Scientist: The surface this minibinder covers is an exposed strand edge with hydrophobic side chains, bordered by acidic loops, on an LSM domain protein from Bacillota.

The target sequence is MIKIAEGFFNKRVRIVDIDGHSFEGVIVDIRGKEDNEDTGRDSLNIFDGKDCIFFSDNEIKTIEILN

The starting binder is QSVIVPYEILESFRKDGYAVLRLKAIPPESDDPLGKIVAKARNFLFMMPEEDKTPASAIFRRKGRTFKARIEDGKIVISEIQ

Backbone model:
């Protein structure tokens, strides 16, 4: 389980989820567990140009900053 | 099969040619097992291109299942995808 750091904000990333699916986009939102009542987990969203994709920290296997 | 959920607007602003909306989905009172997917309040982030009228969508997962949410007629419509 990775640690979501505030420094990821606005970075272009490649995320691999725990099921092995790959996503690429810009991190447009980072929220702490206090803002996620349903999961109680830190989270981020990426925007890939079409969809805004939500990830809780336990759903992420890897984050790679591109650049 | 869709779940239709009312919402409140938490934030609304513009960024880099997008309208950005943070919405709080308010689950309907229901004994429907499908309603359990959004049984607790959930925040959604939508990014809508200002120059493109394509409806914005948000993607999330629950227990290994993938769902797409979109804004339609003042409501959030949630459906399972692949």
């Amino acid at each position: 389980m990775i640690k979501i750091a505030e420094g990821f904000f606005n970075k272009r990333v490649r995320i691999v989820d725990i099921d092995g699916h790959s996503f690429e986009g810009v991190i447009v939102d980072i929220r702490g567990k206090e803002d996620n009542e349903d999961t109680g987990r830190d989270s981020l969203n990426i925007f890939d140009g079409k969809d805004c994709i939500f990830f809780s920290d336990n759903e992420i296997k890897t984050i790679e900053i591109l650049n | 099969q869709s779940v239709i959920v009312p919402y409140e607007i938490l934030e609304s602003f513009r960024k880099d040619g997008y309208a950005v909306l943070r919405l709080k989905a308010i689950p309907p009172e229901s004994d429907d097992p499908l309603g359990k997917i959004v049984a607790k309040a959930r925040n959604f982030l939508f990014m809508m291109p200002e120059e493109d009228k394509t409806p914005a969508s948000a993607i999330f997962r629950r227990k290994g299942r993938t769902f797409k949410a979109r804004i339609e007629d003042g409501k959030i419509v949630i459906s399972e995808i692949q």

Colleague: The structures and their effects on binding are all computed, with no experimental test. Each mutant is built on and compared with the incumbent, the best design so far. Swapped residues belong to the binder, and the partners they touch belong to the target.

Scientist: R61 on strand 5 forms salt bridges with target D17 and D19, and K68 on strand 6 grazes D51. Does R61I with K68L gain or lose affinity?

Colleague: It loses a great deal of predicted affinity. I61 rests against target F23, while L68 still grazes D51. The missing salt bridges are the likelier cause.

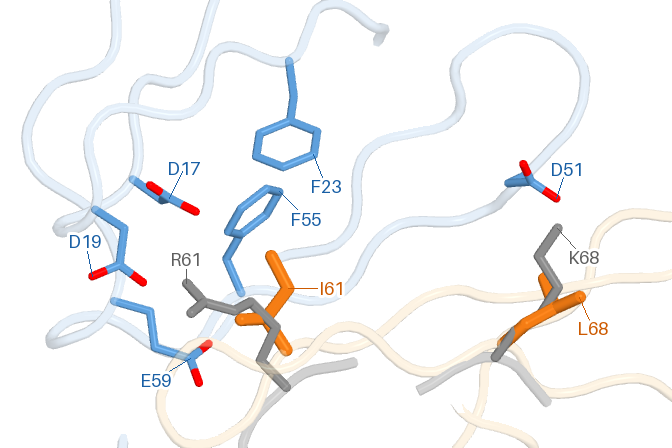
R61I and K68L near target D17, D19, F23 and D51, with old side chains gray, new ones orange and target residues blue. The close-ups each come from a single predicted structure, whose polar contacts are dashed; only those that persist from model to model count as bonds in the text.

Scientist: K15 on strand 2 hydrogen-bonds to target N10, and M47 on strand 4 lies against V28 and F47. Is K15E with M47I the better binder?

Colleague: No, it is predicted worse. I47 adds target C52, but E15 has no steady partner. Another negative charge may suit this acidic surface poorly.

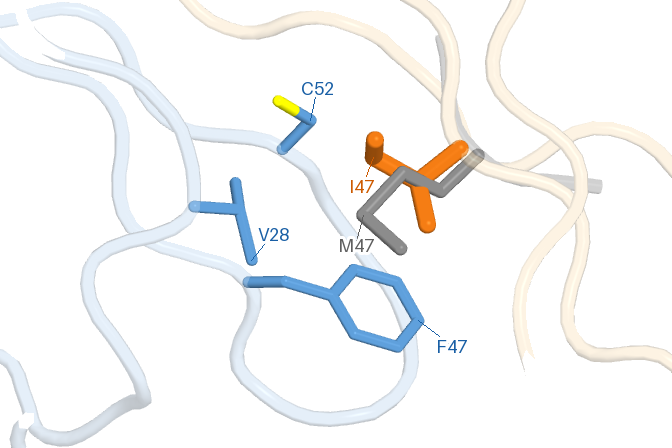
M47I beside target V28, F47 and C52.

Scientist: R22 on strand 3 pairs with target D29 and leans on R31, while A58 on strand 5 skims C52. With R22W and A58V, which way would binding move?

Colleague: Probably nowhere; the prediction stays flat. W22 lies against target R31, and V58 against C52. Added packing and less charge repulsion may offset the lost salt bridge.

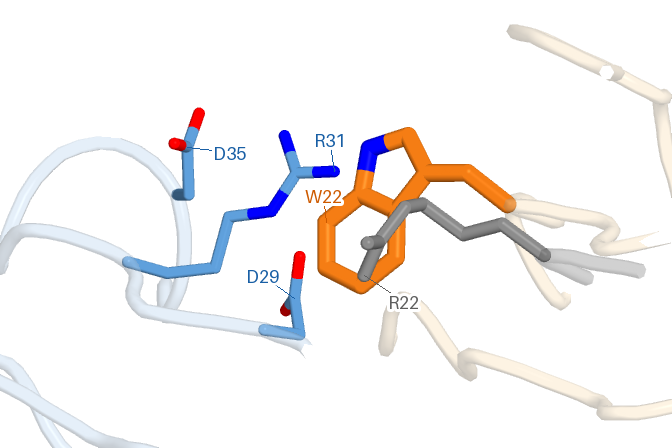
R22W beside target D29, R31 and D35.

Scientist: On strand 2, F13 has no steady partner and K15 bonds to target N10. Does F13R with K15L disrupt association?

Colleague: No, predicted association is promoted, and this becomes the incumbent. R13 forms a salt bridge with target D29 and hydrogen-bonds to the backbone of V28, which L15 packs against. Both swaps plausibly help, matching charge to charge and carbon to carbon.

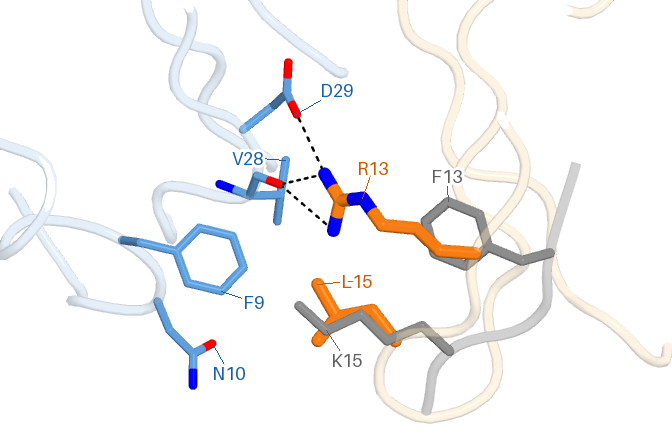
F13R and K15L near target N10, V28 and D29.

Scientist: L45 on strand 4 touches target D29, N45 and C52, and F60 on strand 5 meets F54. Tell me whether L45H with F60V gains or loses affinity.

Colleague: Predicted affinity falls sharply. H45 hydrogen-bonds to target D29 and touches N45 and F54, and V60 still meets F54. Binder R13 loses its backbone bond. A polar ring and a smaller side chain probably spoil the packing.

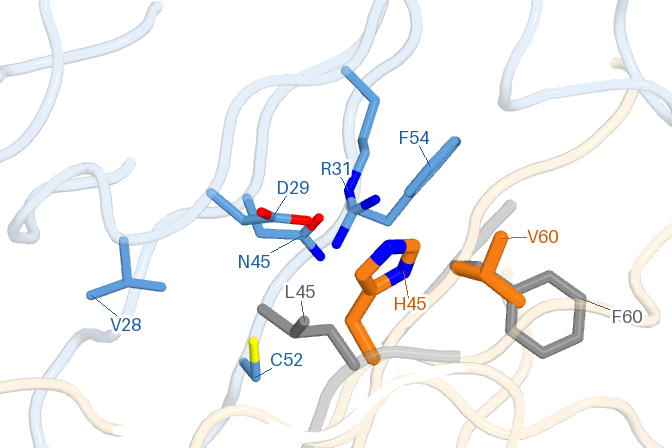
L45H and F60V near target D29, N45, C52 and F54.

Scientist: Y18 on strand 3 rests on target F47, while R61 now pairs with D17 and touches F55. Is Y18F with R61N better?

Colleague: No, predicted worse. F18 keeps the ring contact, but N61 only brushes target E59, which suggests the lost charge pair matters.

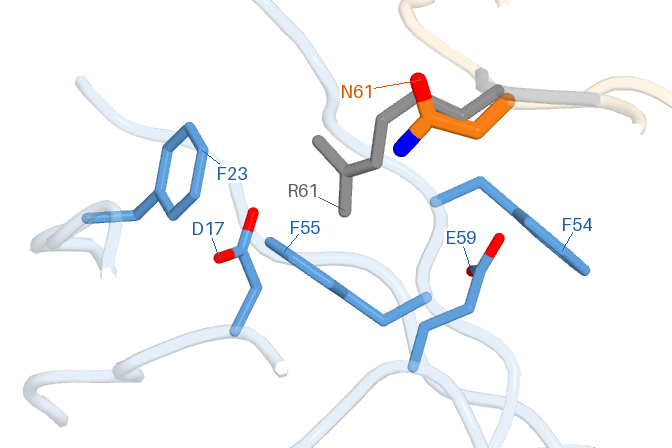
R61N near target D17, F55 and E59.

Scientist: R22 touches target R31 and bonds to the D35 backbone, and R61 holds D17 and F55. If the incumbent acquires R22Q and R61V, where does binding go?

Colleague: Steeply downward, by prediction. Q22 keeps only target R31, and V61 hardly reaches E59. Removing arginine from binder position 61 again looks costly, though it is never the sole swap.

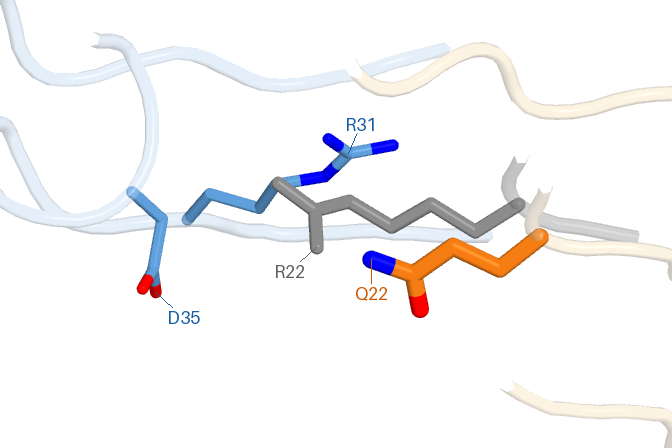
R22Q beside target R31 and D35.

Scientist: L15 sits against target V28, and R62 on strand 5 pairs with D38. Does L15M with R62E disrupt association?

Colleague: No, modelled association is about the same. M15 spreads over target F9, N10 and V28, while E62 has no steady contact. Either the broader packing compensates, or that salt bridge matters little.

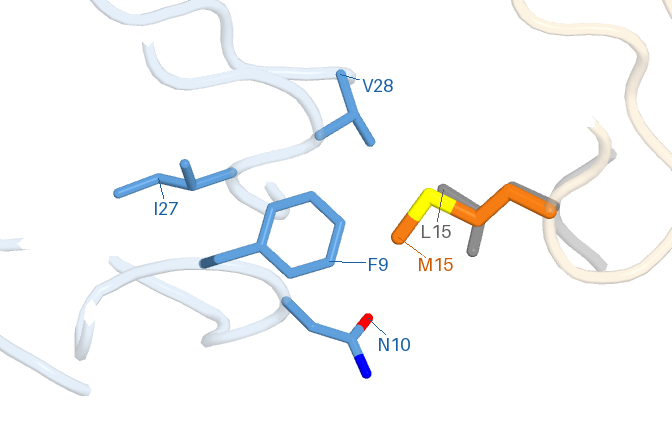
L15M beside target F9, N10 and V28.

Scientist: R13 holds target D29 and the V28 backbone, and loop residue K40 grazes D38. Does R13F with K40R gain or lose affinity?

Colleague: The predicted loss is large. F13 merely skims target V28, and R40 skims E37 and D38. Phenylalanine can supply neither of arginine's polar bonds, which likely explains the drop.

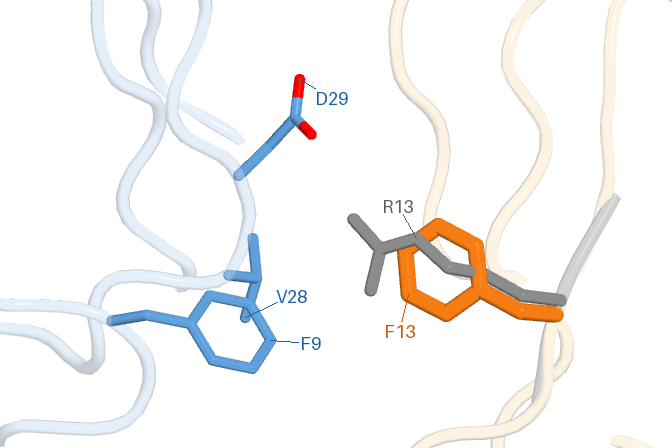
R13F near target F9, V28 and D29.

Scientist: Loop residue A41 lightly touches target D38, as K68 does D51. Is A41L with K68I the better binder?

Colleague: Yes, predicted better, so both swaps carry forward. L41 still only grazes target D38, and I68 has no steady partner. The contacts don't explain this gain.

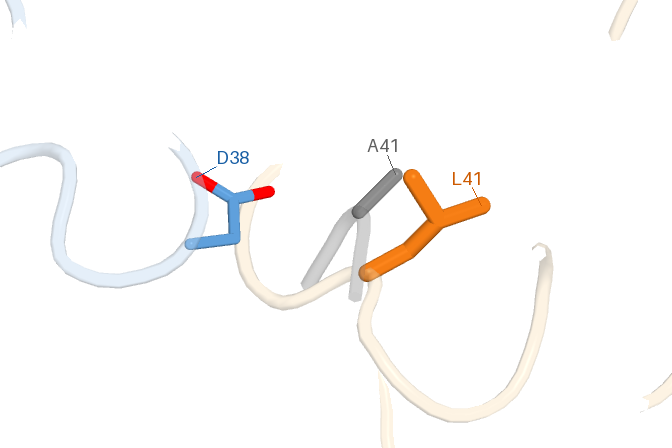
A41L beside target D38.

Scientist: Loop residue S57 bonds backbone to backbone with target C52, while R62 pairs with D38 and touches T39. Which way would S57Q with R62E move binding?

Colleague: Far downward, the prediction says. Q57 keeps the backbone bond, and E62 loses both partners. Since R62E is tolerated alongside L15M, the longer glutamine may fit poorly, though M15 could be masking a cost there.

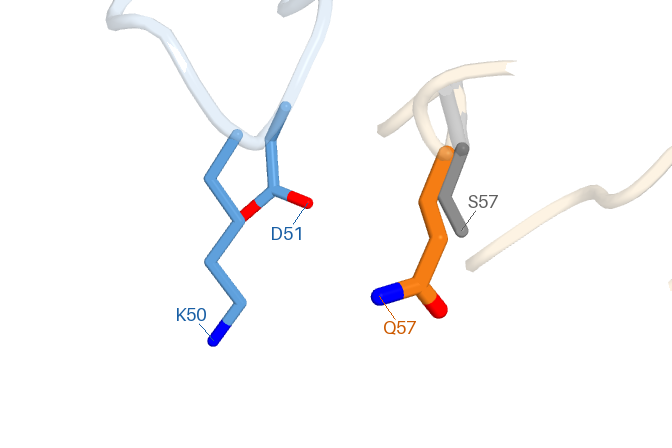
S57Q near target K50 and D51.

Scientist: Y18 lies on target F47, and loop residue R42 forms a salt bridge with E37. Does Y18F with R42H disrupt association?

Colleague: Yes, predicted association weakens. F18 stays on target F47, while H42 only brushes E37 and D38. Mostly neutral histidine is probably a poor partner for these acids, although losing the tyrosine hydroxyl could also count.

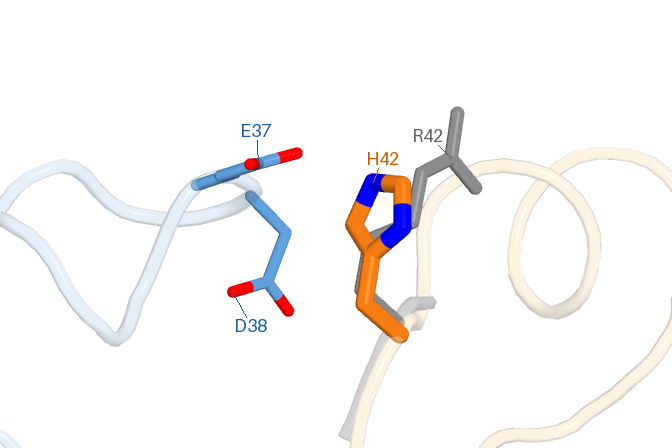
R42H beside target E37 and D38.

Scientist: R13 grips target D29 and the V28 backbone, and N43 on strand 4 bonds to the D35 backbone. Tell me how affinity fares with R13K and N43Q.

Colleague: It is predicted to drop heavily. K13 scarcely reaches target F9 and V28, and Q43 has no steady contact. Charge alone seems insufficient; arginine's forked tip and asparagine's shorter length may each place hydrogen bonds precisely.

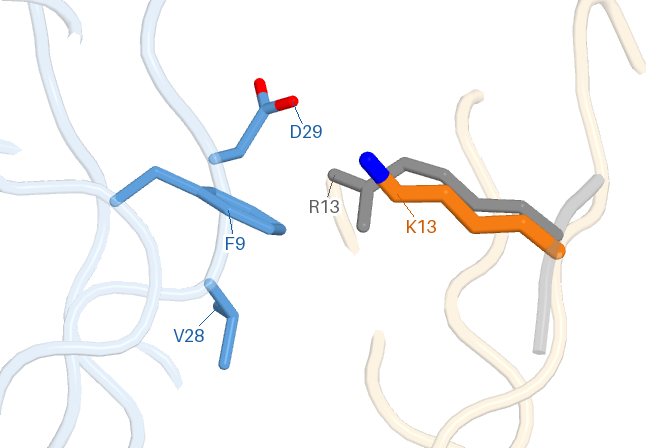
R13K near target F9, V28 and D29.

Scientist: K24 on strand 3 has no steady partner, and L41 skims target D38. Is K24R with L41K better?

Colleague: Yes, predicted better, making it the incumbent. R24 forms a salt bridge with target E37, and K41 grazes D38 and F54. Binder N43 also bonds to target E37, while binder R62 loses its salt bridge. Engaging that glutamate from two positions plausibly drives the gain.

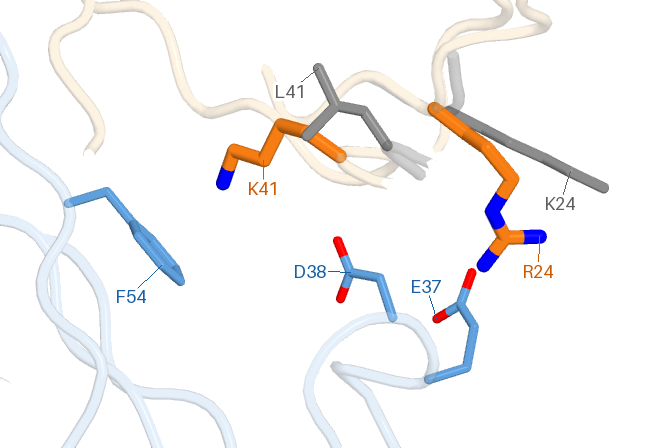
L41K and K24R near target E37, D38 and F54.

Scientist: R22 leans on target R31 despite their like charges, and K40 brushes D38. Where would R22Y with K40V take binding?

Colleague: Downward, by prediction. Y22 keeps target R31 and bonds to the D35 backbone, while V40 still brushes D38. Binder N43 loses its bond to target E37, and shedding positive charges near the acidic loop may hurt too.

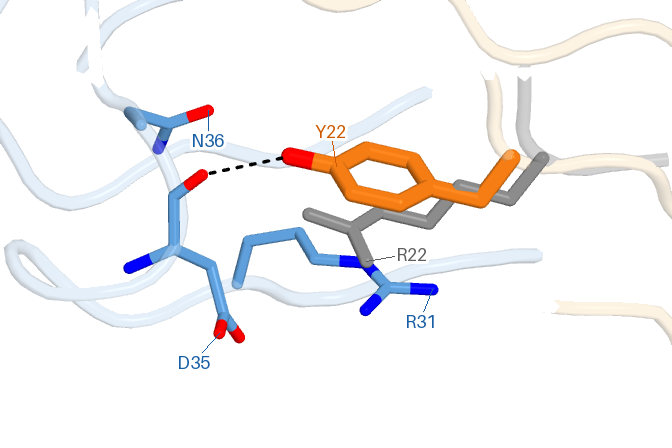
R22Y beside target R31, D35 and N36.

Scientist: L45 nestles against target D29, N45 and C52, and F60 against F54. Does L45M with F60W disrupt association?

Colleague: Yes, modelled association is weaker. Both replacements keep those partners, and some contacts appear elsewhere, though binder A56 leaves target F47. The contacts offer no clear explanation.

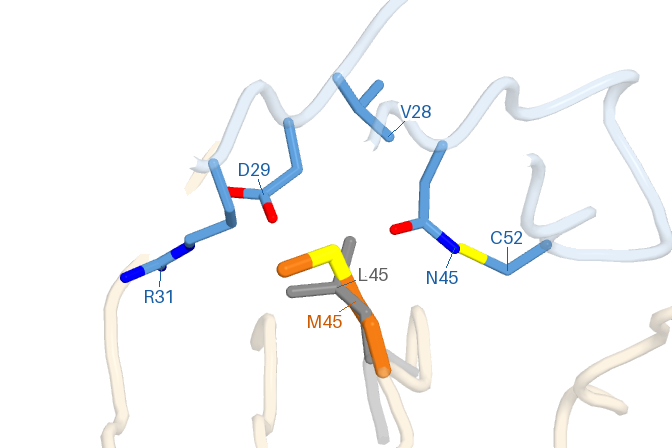
L45M near target D29, N45 and C52.

Scientist: L15 covers target V28, and A58 just reaches C52. Does L15V with A58E gain or lose affinity?

Colleague: It is predicted to lose badly, with no reliable bound arrangement from which to read contacts. Conceivably valine is too short, or glutamate puts an unpaired charge against the strand edge.

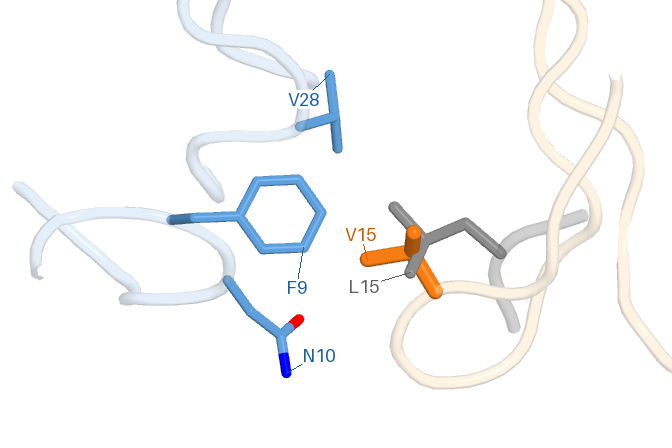
L15V with target F9, N10 and V28.

Scientist: R22 rests on target R31, and R42 touches D38 and makes a backbone hydrogen bond with it. If the incumbent takes R22I and R42Q, which way does binding move?

Colleague: Downward is the prediction. I22 hardly touches target R31, Q42 has no steady partner, and binder N43 again releases target E37. A looser hold on the acidic loop is the likely cause.

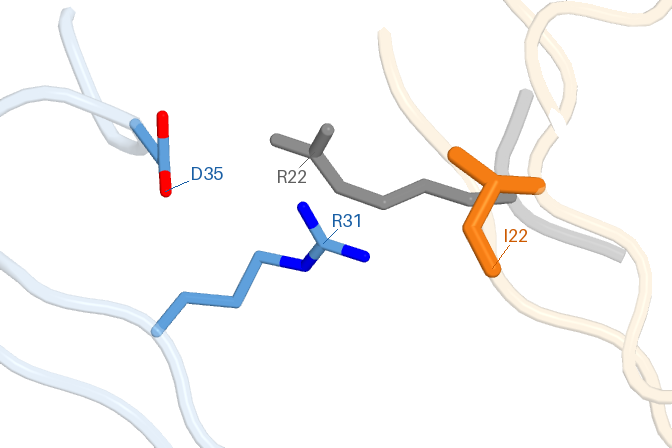
R22I near target R31 and D35.

Scientist: Which design comes out best overall?

Colleague: The incumbent carrying F13R, K15L, K24R, A41K and K68I relative to the start. Its predicted binding is far better, and its interface is confidently modelled.

Its sequence is QSVIVPYEILESRRLDGYAVLRLRAIPPESDDPLGKIVAKKRNFLFMMPEEDKTPASAIFRRKGRTFIARIEDGKIVISEIQ

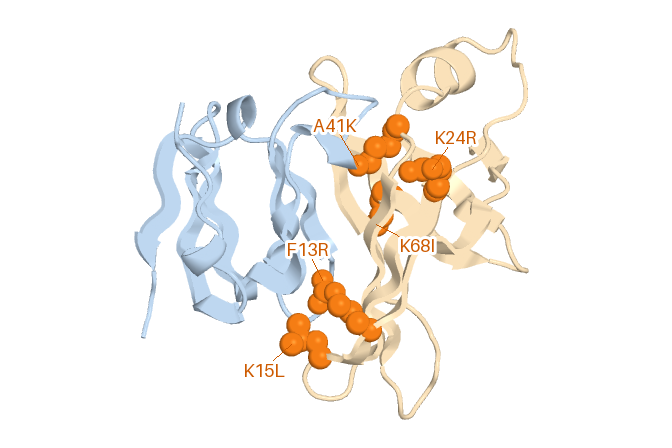
The final complex, with the target pale blue, the binder pale orange and side chains that differ from the start as orange spheres.

Scientist: So what does this target want from a binder?

Colleague: The predictions favor backbone pairing surrounded by fitted hydrophobic side chains. Binder S57 and I59 pair with the strand edge at target C52 and F54. Binder L15, Y18, L45, M47 and F60 cover the patch around target V28, F47, C52 and F54, and methionine also appears acceptable at binder position 15.

Around that patch, they favor arginines that reach acids: binder R13 to target D29, binder R24 to target E37, and binder R61 to target D17 or D19. Binder R42 and N43 add hydrogen bonds along the acidic loop.

They disfavor mutants that replace binder R13, even with lysine, strip the charge from R42 or R61, reshape L45 and F60, lengthen S57, or put glutamate at binder position 15 or 58. Because the swaps come in pairs, each preference for a single position remains an inference.